# A minibinder against a GNAT acetyltransferase

Our target is a GNAT family acetyltransferase from Rhodobacterales.

Target sequence: MIIRKVAPEDRDAMTAILNEVIAIGGTTAYQKPIESSHFDRFIAPEDDRTFLHVAEADGAIVGFQWMSPDKDGMGTIATFARPGTMQRGIGSALFEQTLKRCREVGYTLLDATIRADNTGGLAYYSKMGFEDHSVTRAVPLSDGTPVDRVHKRMHLR

Starting minibinder: MSLKEKLEKAVESGSLEEFKKILKKYDSPEIEDVLVDLYRKNPKNEVVFKYYLVVEGAIQMGGSEQYEKIKNKEELEKAVKEVKENIGSSQ

The two are predicted to dock like this:
């Protein structure tokens, strides 16, 4: 398995993965299919604090993870794996490279915002070293259904 | 003045510049927490809903900096529409 920086050729595979995750539901705030242009900002970023890593196994993209800057050295993280893949350790391999890059570009705080009913996502970020910070209650989904959101954070030196 | 009081004023006035000052000072999860509460109290308030969608876009679609650069209400409406179409929300 290879972890590398996103390339323009990855756009269609990432779009397909994200749209599969959205269609399954229960793990992301996205409720409708996204267009491939969604990834333009990560493929050609204006700021080195915006970046995206892909995980490649057997010539296919199996997951990806991005960082976007927020306030005061904080960044928001998002992680996606292709549904049904048998590849193990995708999220850990992605985060190893993402964390290294986060330190290089000067992030001091990472925020992961996870649906409270996404038990896999909650467990993943805890395993990576994120700690509970806060909960935003009753955030509406696209159909109006309220879902609590957990904010987990990791402080960097 | 508290973040809640600042957001209440920005919502009441509908001032994009007041909202942008908040975006520049507070992190997106902090702002969202307050806006969700304001939205539940006034679910038909279009200004609260627009500000919530901008902050949700910052969290889910990538960073608050792109929204801090919104110059006018037309650009705000375009950003809101993009977030609504991708993340979706019942109104």
């Amino acid at each position: 398995m290879i972890i590398r920086k996103v390339a323009p050729e990855d756009r269609d595979a990432m779009t397909a993965i994200l749209n599969e995750v959205i269609a399954i539901g229960g793990t992301t705030a996205y409720q409708k299919p996204i267009e491939s242009s969604h990834f333009d900002r990560f493929i050609a970023p204006e700021d080195d604090r915006t970046f995206l890593h892909v995980a490649e196994a057997d010539g296919a993209i199996v997951g990806f993870q991005w960082m976007s800057p927020d306030k005061d050295g904080m960044g928001t993280i998002a992680t996606f794996a292709r549904p049904g893949t048998m590849q193990r350790g995708i999220g850990s391999a992605l985060f190893e490279q993402t964390l290294k890059r986060c330190r290089e570009v000067g992030y001091t705080l990472l925020d992961a915002t996870i649906r409270a009913d996404n038990t896999g996502g909650l467990a993943y970020y805890s395993k990576m070293g994120f700690e509970d910070h806060s909960v935003t209650r009753a955030v509406p989904l696209s159909d109006g259904t309220p879902v609590d959101r957990v904010h987990k954070r990791m402080h960097l030196r | 003045m508290s973040l809640k009081e600042k957001l209440e004023k920005a919502v009441e006035s509908g001032s994009l510049e007041e909202f942008k000052k908040i975006l520049k000072k507070y992190d997106s999860p902090e702002i969202e927490d307050v806006l969700v509460d304001l939205y539940r109290k006034n679910p038909k308030n279009e200004v609260v809903f627009k500000y919530y969608l901008v902050v949700e876009g910052a969290i889910q679609m990538g960073g608050s900096e792109q929204y801090e650069k919104i110059k006018n209400k037309e650009e705000l409406e375009k950003a809101v529409k993009e977030v609504k179409e991708n993340i979706g929300s019942s109104q």

The structures are modeled, so every binding effect is a prediction rather than a measurement.

## Target Arg149, Lys71 and Tyr30

We begin with Glu32Arg and Ile87Val in the binder, and predicted affinity stands far below that of the template, our best design so far. Originally, Glu32 forms a salt bridge with target Arg149, and Ile87 rests against target Ala29 and Tyr30. The variant cannot be placed reliably, but reversing the charge beside an arginine is a plausible cause.

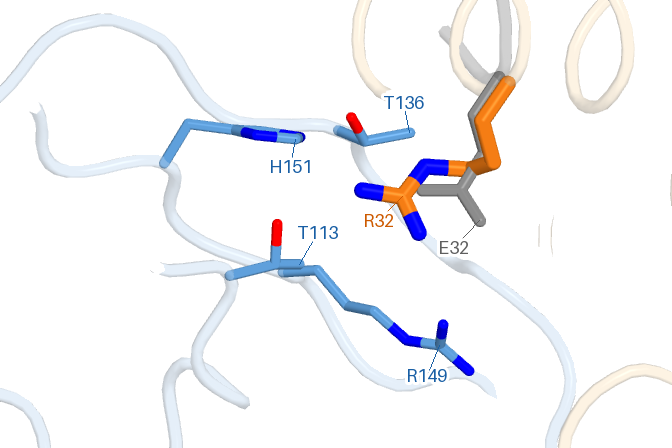
Glu32Arg near target Arg149 and His151, with the old side chain gray, the new one orange and target residues blue. Only one of the repeated predictions is pictured each time, with dashes for its possible hydrogen bonds; the discussion ignores those that don't recur across predictions.

For Leu23Tyr with Glu85Pro, the model expects binding to fall sharply. Leu23 reaches target Lys71 through its backbone, while Glu85 only grazes target Lys32. No dependable complex emerges, perhaps because proline disrupts the binder's fifth helix.

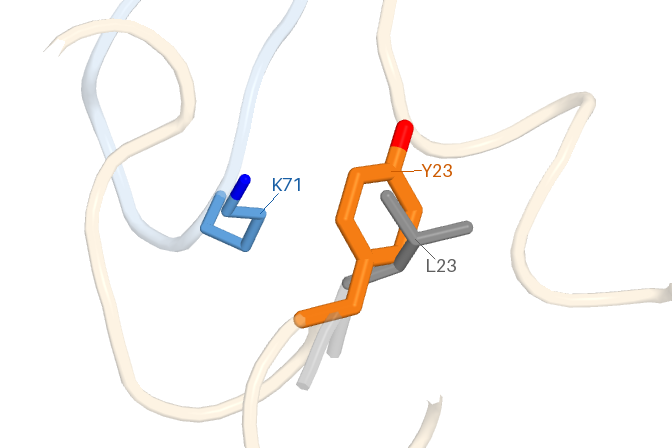
Leu23Tyr near target Lys71.

By the model's reckoning, the Glu56Arg and Gln60Ala variant is a much weaker binder than the template. Glu56 also pairs with target Arg149, and Gln60 contacts target Ala29 and Tyr30. The new arrangement is uncertain, though charge repulsion and lost packing could both contribute.

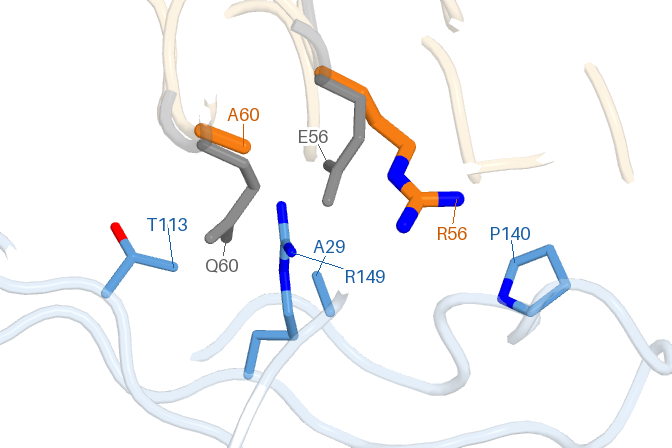
Gln60Ala and Glu56Arg near target Ala29 and Arg149.

Leu23Ile and Ile87Glu, placed in the template, seem very unfavorable to predicted binding. Again there is no trustworthy complex. Leu23's contact uses only its backbone, so I suspect the charge introduced where Ile87 meets target Ala29 and Tyr30.

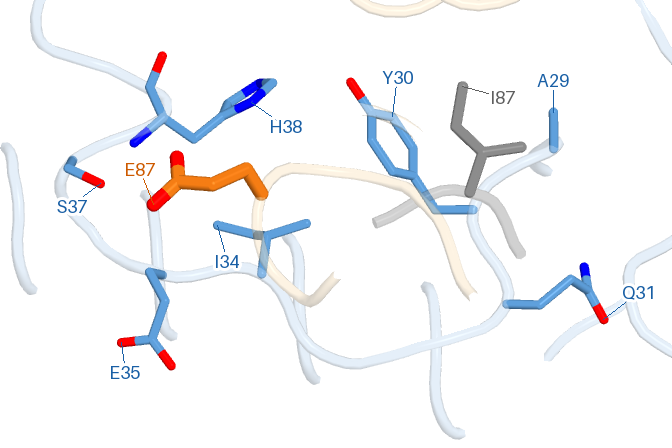
Ile87Glu near target Ala29 and Tyr30, with the variant overlaid on the earlier pose.

After Arg40Gln and Asn86Asp, computed affinity stands below the template's. Arg40 hydrogen-bonds to the backbone of target Arg137, which shorter glutamine might not reach, and Asn86 skims the target loop around Tyr30. With the variant's position unresolved, the cause stays open.

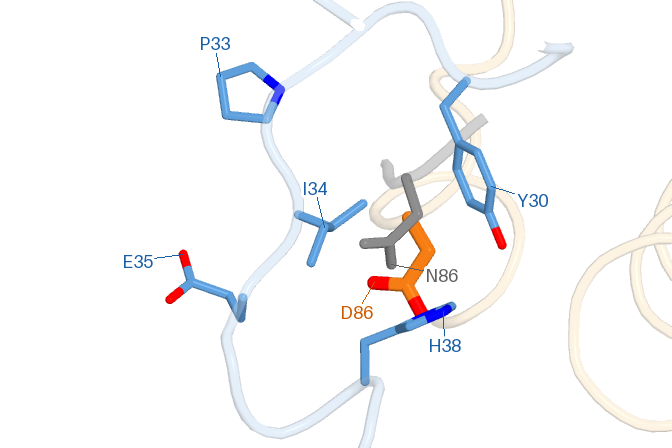
Asn86Asp near target Tyr30, Ile34 and Glu35.

## The target surface from Thr136 to Arg153

For Lys24Arg with Tyr52Phe, the model expects binding to hold. Either side chain at 24 only brushes target Lys71. Phenylalanine lies against target Val139 and Pro140 just as tyrosine does, suggesting the hydroxyl is dispensable. We keep the starting template.

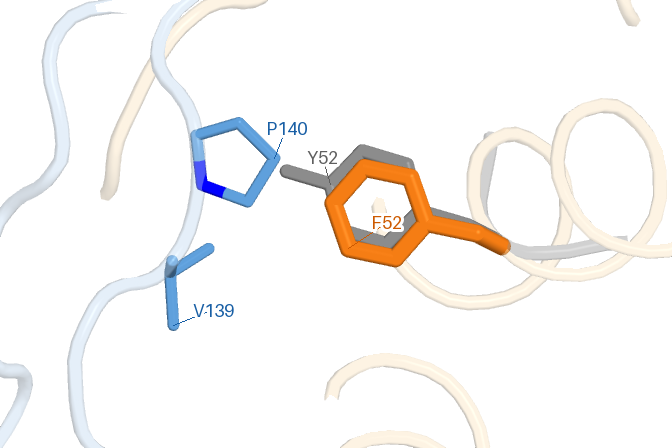
Tyr52Phe beside target Val139 and Pro140.

The model rates the Asp27Glu and Pro29Val variant a stronger binder than the template. Glu27 preserves aspartate's packing on target Met74 and salt bridge to target Arg153. Val29, early in the binder's third helix, keeps target His151 but leaves Met74. Elsewhere, binder Tyr39 and Phe49 gain packing on target Val139 and Leu141, while some hydrogen bonds disappear. Perhaps the binder seats better. Both replacements enter the template.

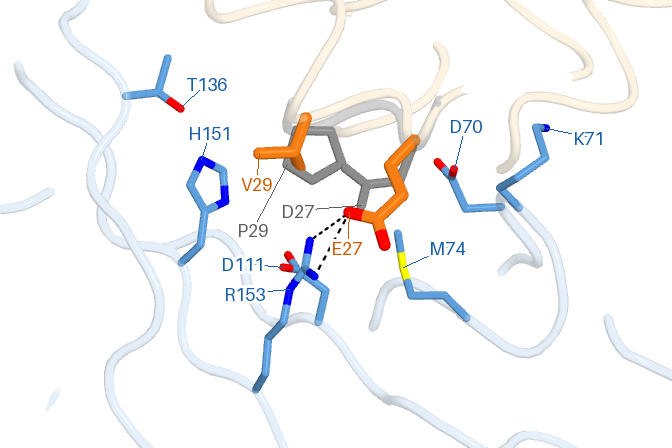
Asp27Glu and Pro29Val near target Met74, His151 and Arg153.

In this template, Arg40Lys and Gly88Glu appear unfavorable to modeled binding. Lysine loses arginine's hold on target Arg137 and Ala138. Glu88 touches target Gln31, but gives up glycine's backbone hydrogen bond to target Ala29 and brings negative charge near target Asp143. Either replacement could be responsible.

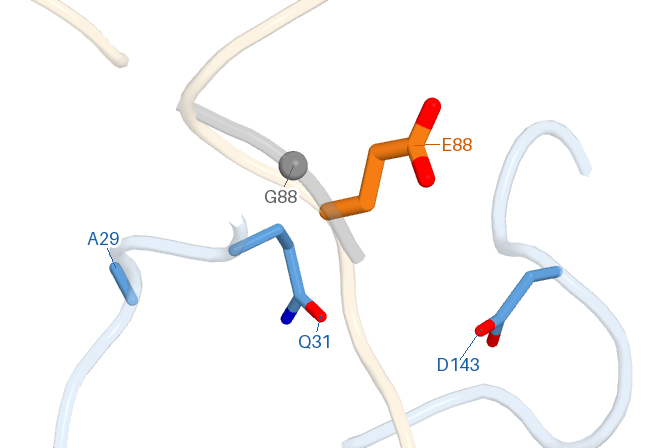
Gly88Glu near target Ala29, Gln31 and Asp143.

Predicted affinity after Tyr52Arg and Asn86Leu stands below the template's, and the binder shifts. Arg52 trades packing on target Val139 and Leu141 for packing and a hydrogen bond at Pro140, probably a poor exchange on this nonpolar patch. Leu86 loses asparagine's contacts with target Tyr30 and Gln31.

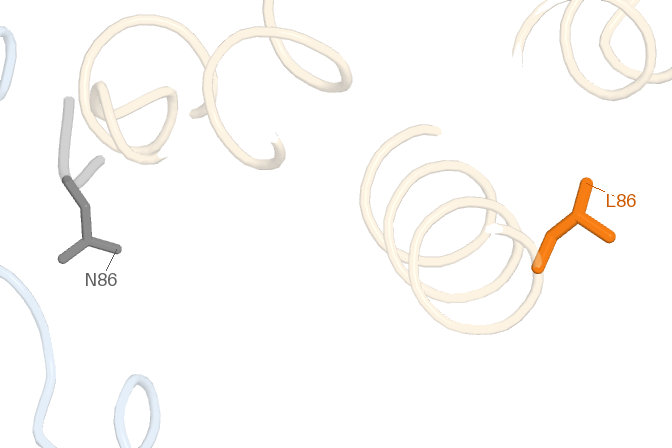
Asn86Leu, with the old binder overlaid on the new pose and no target residue close enough to draw.

For Glu32Phe with Glu65Ser, the model expects binding to rise substantially. In this template Glu32 lacks its original salt bridge and simply leans on target Thr136; phenylalanine covers target Val139 as well. Ser65, in a binder loop, removes a negative charge near target Asp47. Broader nonpolar contact and less repulsion may both help, and both replacements go forward.

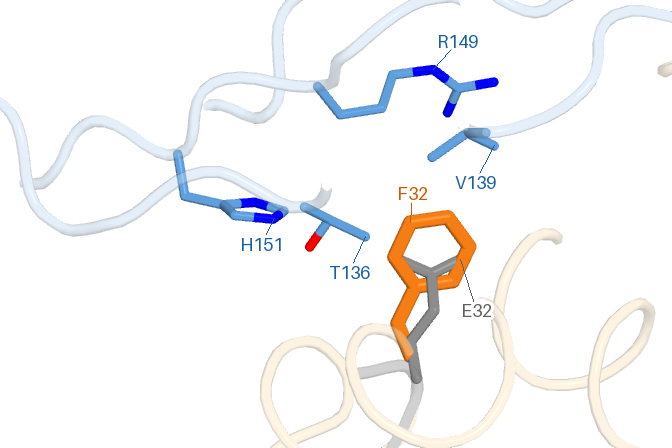
Glu32Phe near target Thr136, Val139 and Arg149.

## The binder's fourth helix and the loop beyond

By the model's reckoning, Ile59Gln with Met61Phe makes a weaker binder than the template. Phe61 retains methionine's contacts with target Tyr30, His38 and Arg41. Polar Gln59, however, only skirts target Thr113, where isoleucine fits snugly, making it the likelier cause.

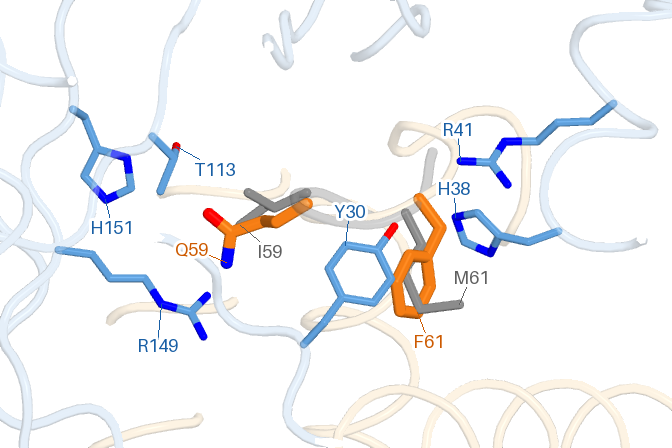
Met61Phe and Ile59Gln near target Tyr30, His38 and Thr113.

Val29Glu and Met61Ala seem strongly unfavorable to predicted binding. Glu29 keeps target His151 and adds a hydrogen bond to target Ser134 and a salt bridge to Arg153. But Ala61, while making backbone hydrogen bonds, no longer fills the space against target Tyr30 and His38. That loss may outweigh the polar gains.

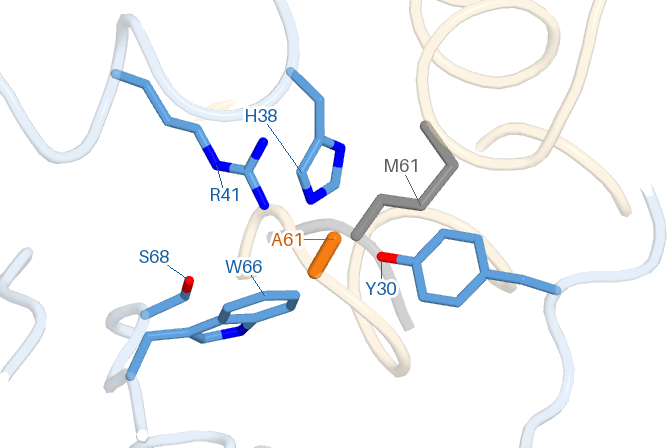
Met61Ala near target Tyr30 and His38.

After Leu23Trp and Gln60Glu, computed affinity stands above the template's. Neither leucine nor tryptophan at 23 holds steady contact with the target. Glu60 keeps glutamine's packing on target Ala29 and adds a salt bridge to target Arg149. That charge pairing is the natural explanation, although we cannot separate the replacements. Both join the template.

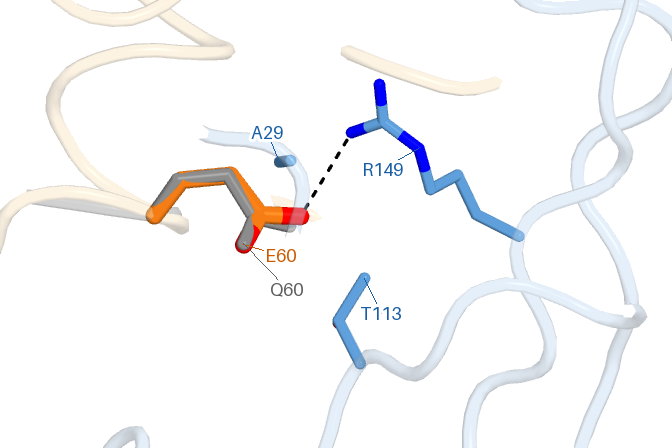
Gln60Glu near target Ala29 and Arg149.

For Gly62Ala with Gly63Leu, the model expects binding to fall steeply. Gly62 sits lightly against the target near Trp66, and Gly63's backbone hydrogen-bonds to target Ser68. Both contacts vanish as the binder shifts. This loop probably needs glycine's small size or unusual backbone freedom.

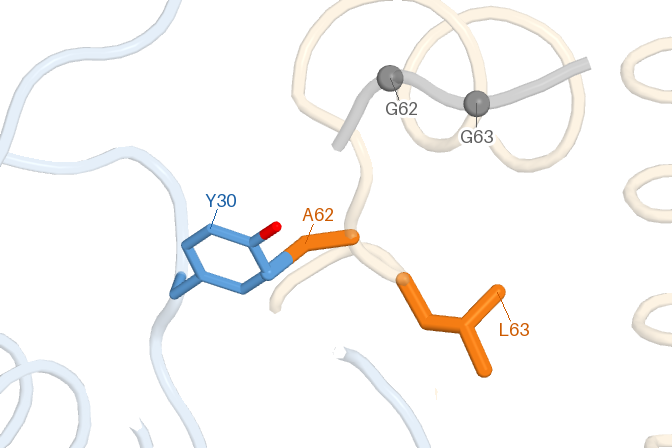
Gly62Ala and Gly63Leu near target Tyr30, with the old binder overlaid on the new pose.

## Target Arg153 and the flanking loops

The Glu27Met and Glu60Ala variant is, by prediction, a far weaker binder than the template. Met27 still touches target Met74, and Ala60's backbone hydrogen-bonds to target Tyr30. Neither can maintain the salt bridges to target Arg153 and Arg149, which likely explains the drop.

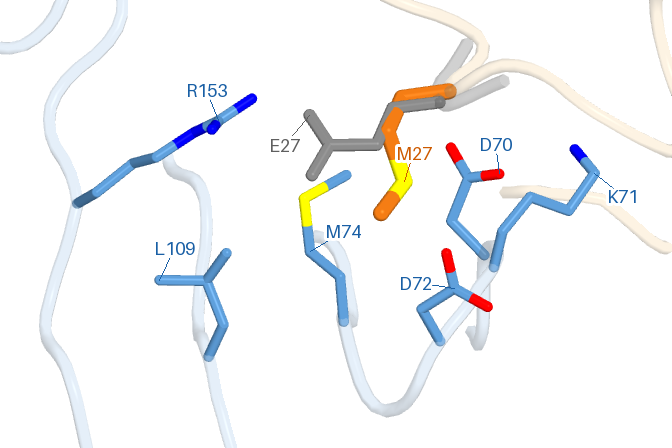
Glu27Met near target Lys71, Met74 and Arg153.

Asn86Ile and Ser90Thr look inconsequential for modeled binding. Like asparagine, Ile86 lies against target Tyr30 and Ile34 and shares backbone hydrogen bonds with target Gln31 and Lys32, which need no polar side chain. Position 90 remains peripheral, near target Ser142. The template is unchanged.

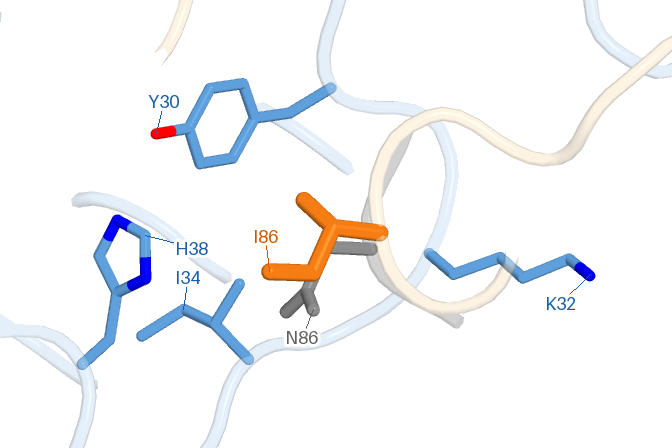
Asn86Ile near target Tyr30, Lys32 and Ile34.

Expected affinity after Glu27Leu and Phe32Leu stands far below the template's. Leu27 packs against target Lys71 and Met74 but forfeits the Arg153 salt bridge. Leu32 loses phenylalanine's contact with target Thr136 and Val139, suggesting that nonpolar character alone is insufficient there.

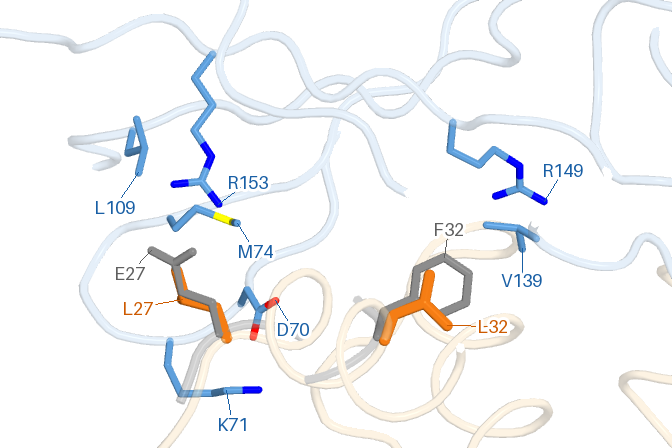
Glu27Leu and Phe32Leu near target Met74, Val139 and Arg153.

For Tyr26Glu with Tyr52Val, the model expects binding to fall markedly. Tyr26 hardly meets target Lys71, whereas Tyr52 rests on target Pro140. No reliable complex is found. Valine may be too short, or losing Tyr26 may unsettle the binder itself.

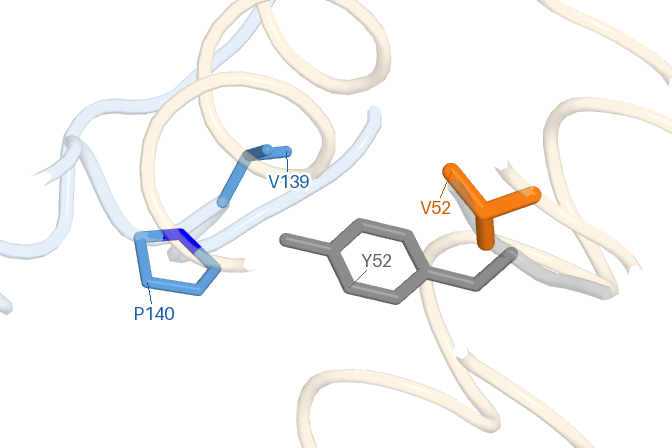
Tyr52Val near target Val139 and Pro140, with the variant overlaid on the earlier pose.

## The whole interface

The best design carries Leu23Trp, Asp27Glu, Pro29Val, Glu32Phe, Gln60Glu and Glu65Ser. Its interface is confidently modeled, and its predicted binding is far stronger than at the start.

Final sequence: MSLKEKLEKAVESGSLEEFKKIWKKYESVEIFDVLVDLYRKNPKNEVVFKYYLVVEGAIEMGGSSQYEKIKNKEELEKAVKEVKENIGSSQ

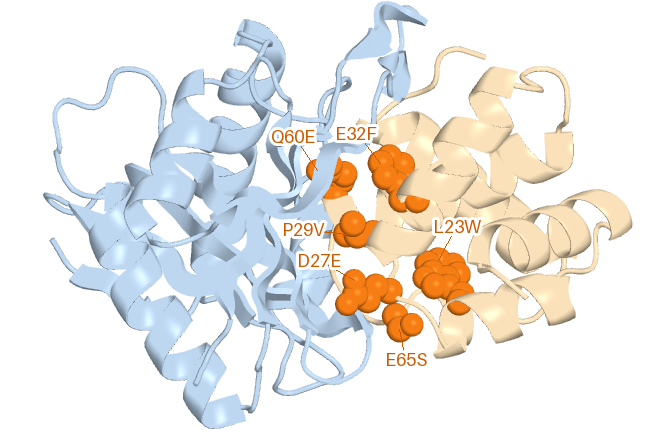
The final complex, target pale blue and binder pale orange, with side chains that differ from the start as orange spheres.

So what does this target want? Because the replacements come in pairs, individual roles are inferences. The predictions favor acidic binder residues facing the target's arginines: Glu27 for Arg153, and Glu56 and Glu60 for Arg149. They favor aromatic rings at binder positions 32 and 52, along target Thr136, Val139 and Pro140, with Arg40 reaching the neighboring target backbone. Substantial nonpolar side chains suit binder positions 59, 61 and 87, against target Thr113, Tyr30, His38 and Ala29. The binder's loop favors glycines at 62 and 63, and neutral serine at 65.

The predictions argue against positive charge facing target Arg149, negative charge near target Asp47 or Asp143, and proline within the binder's fifth helix. They also discourage shrinking the packing residues, even when a new salt bridge appears elsewhere.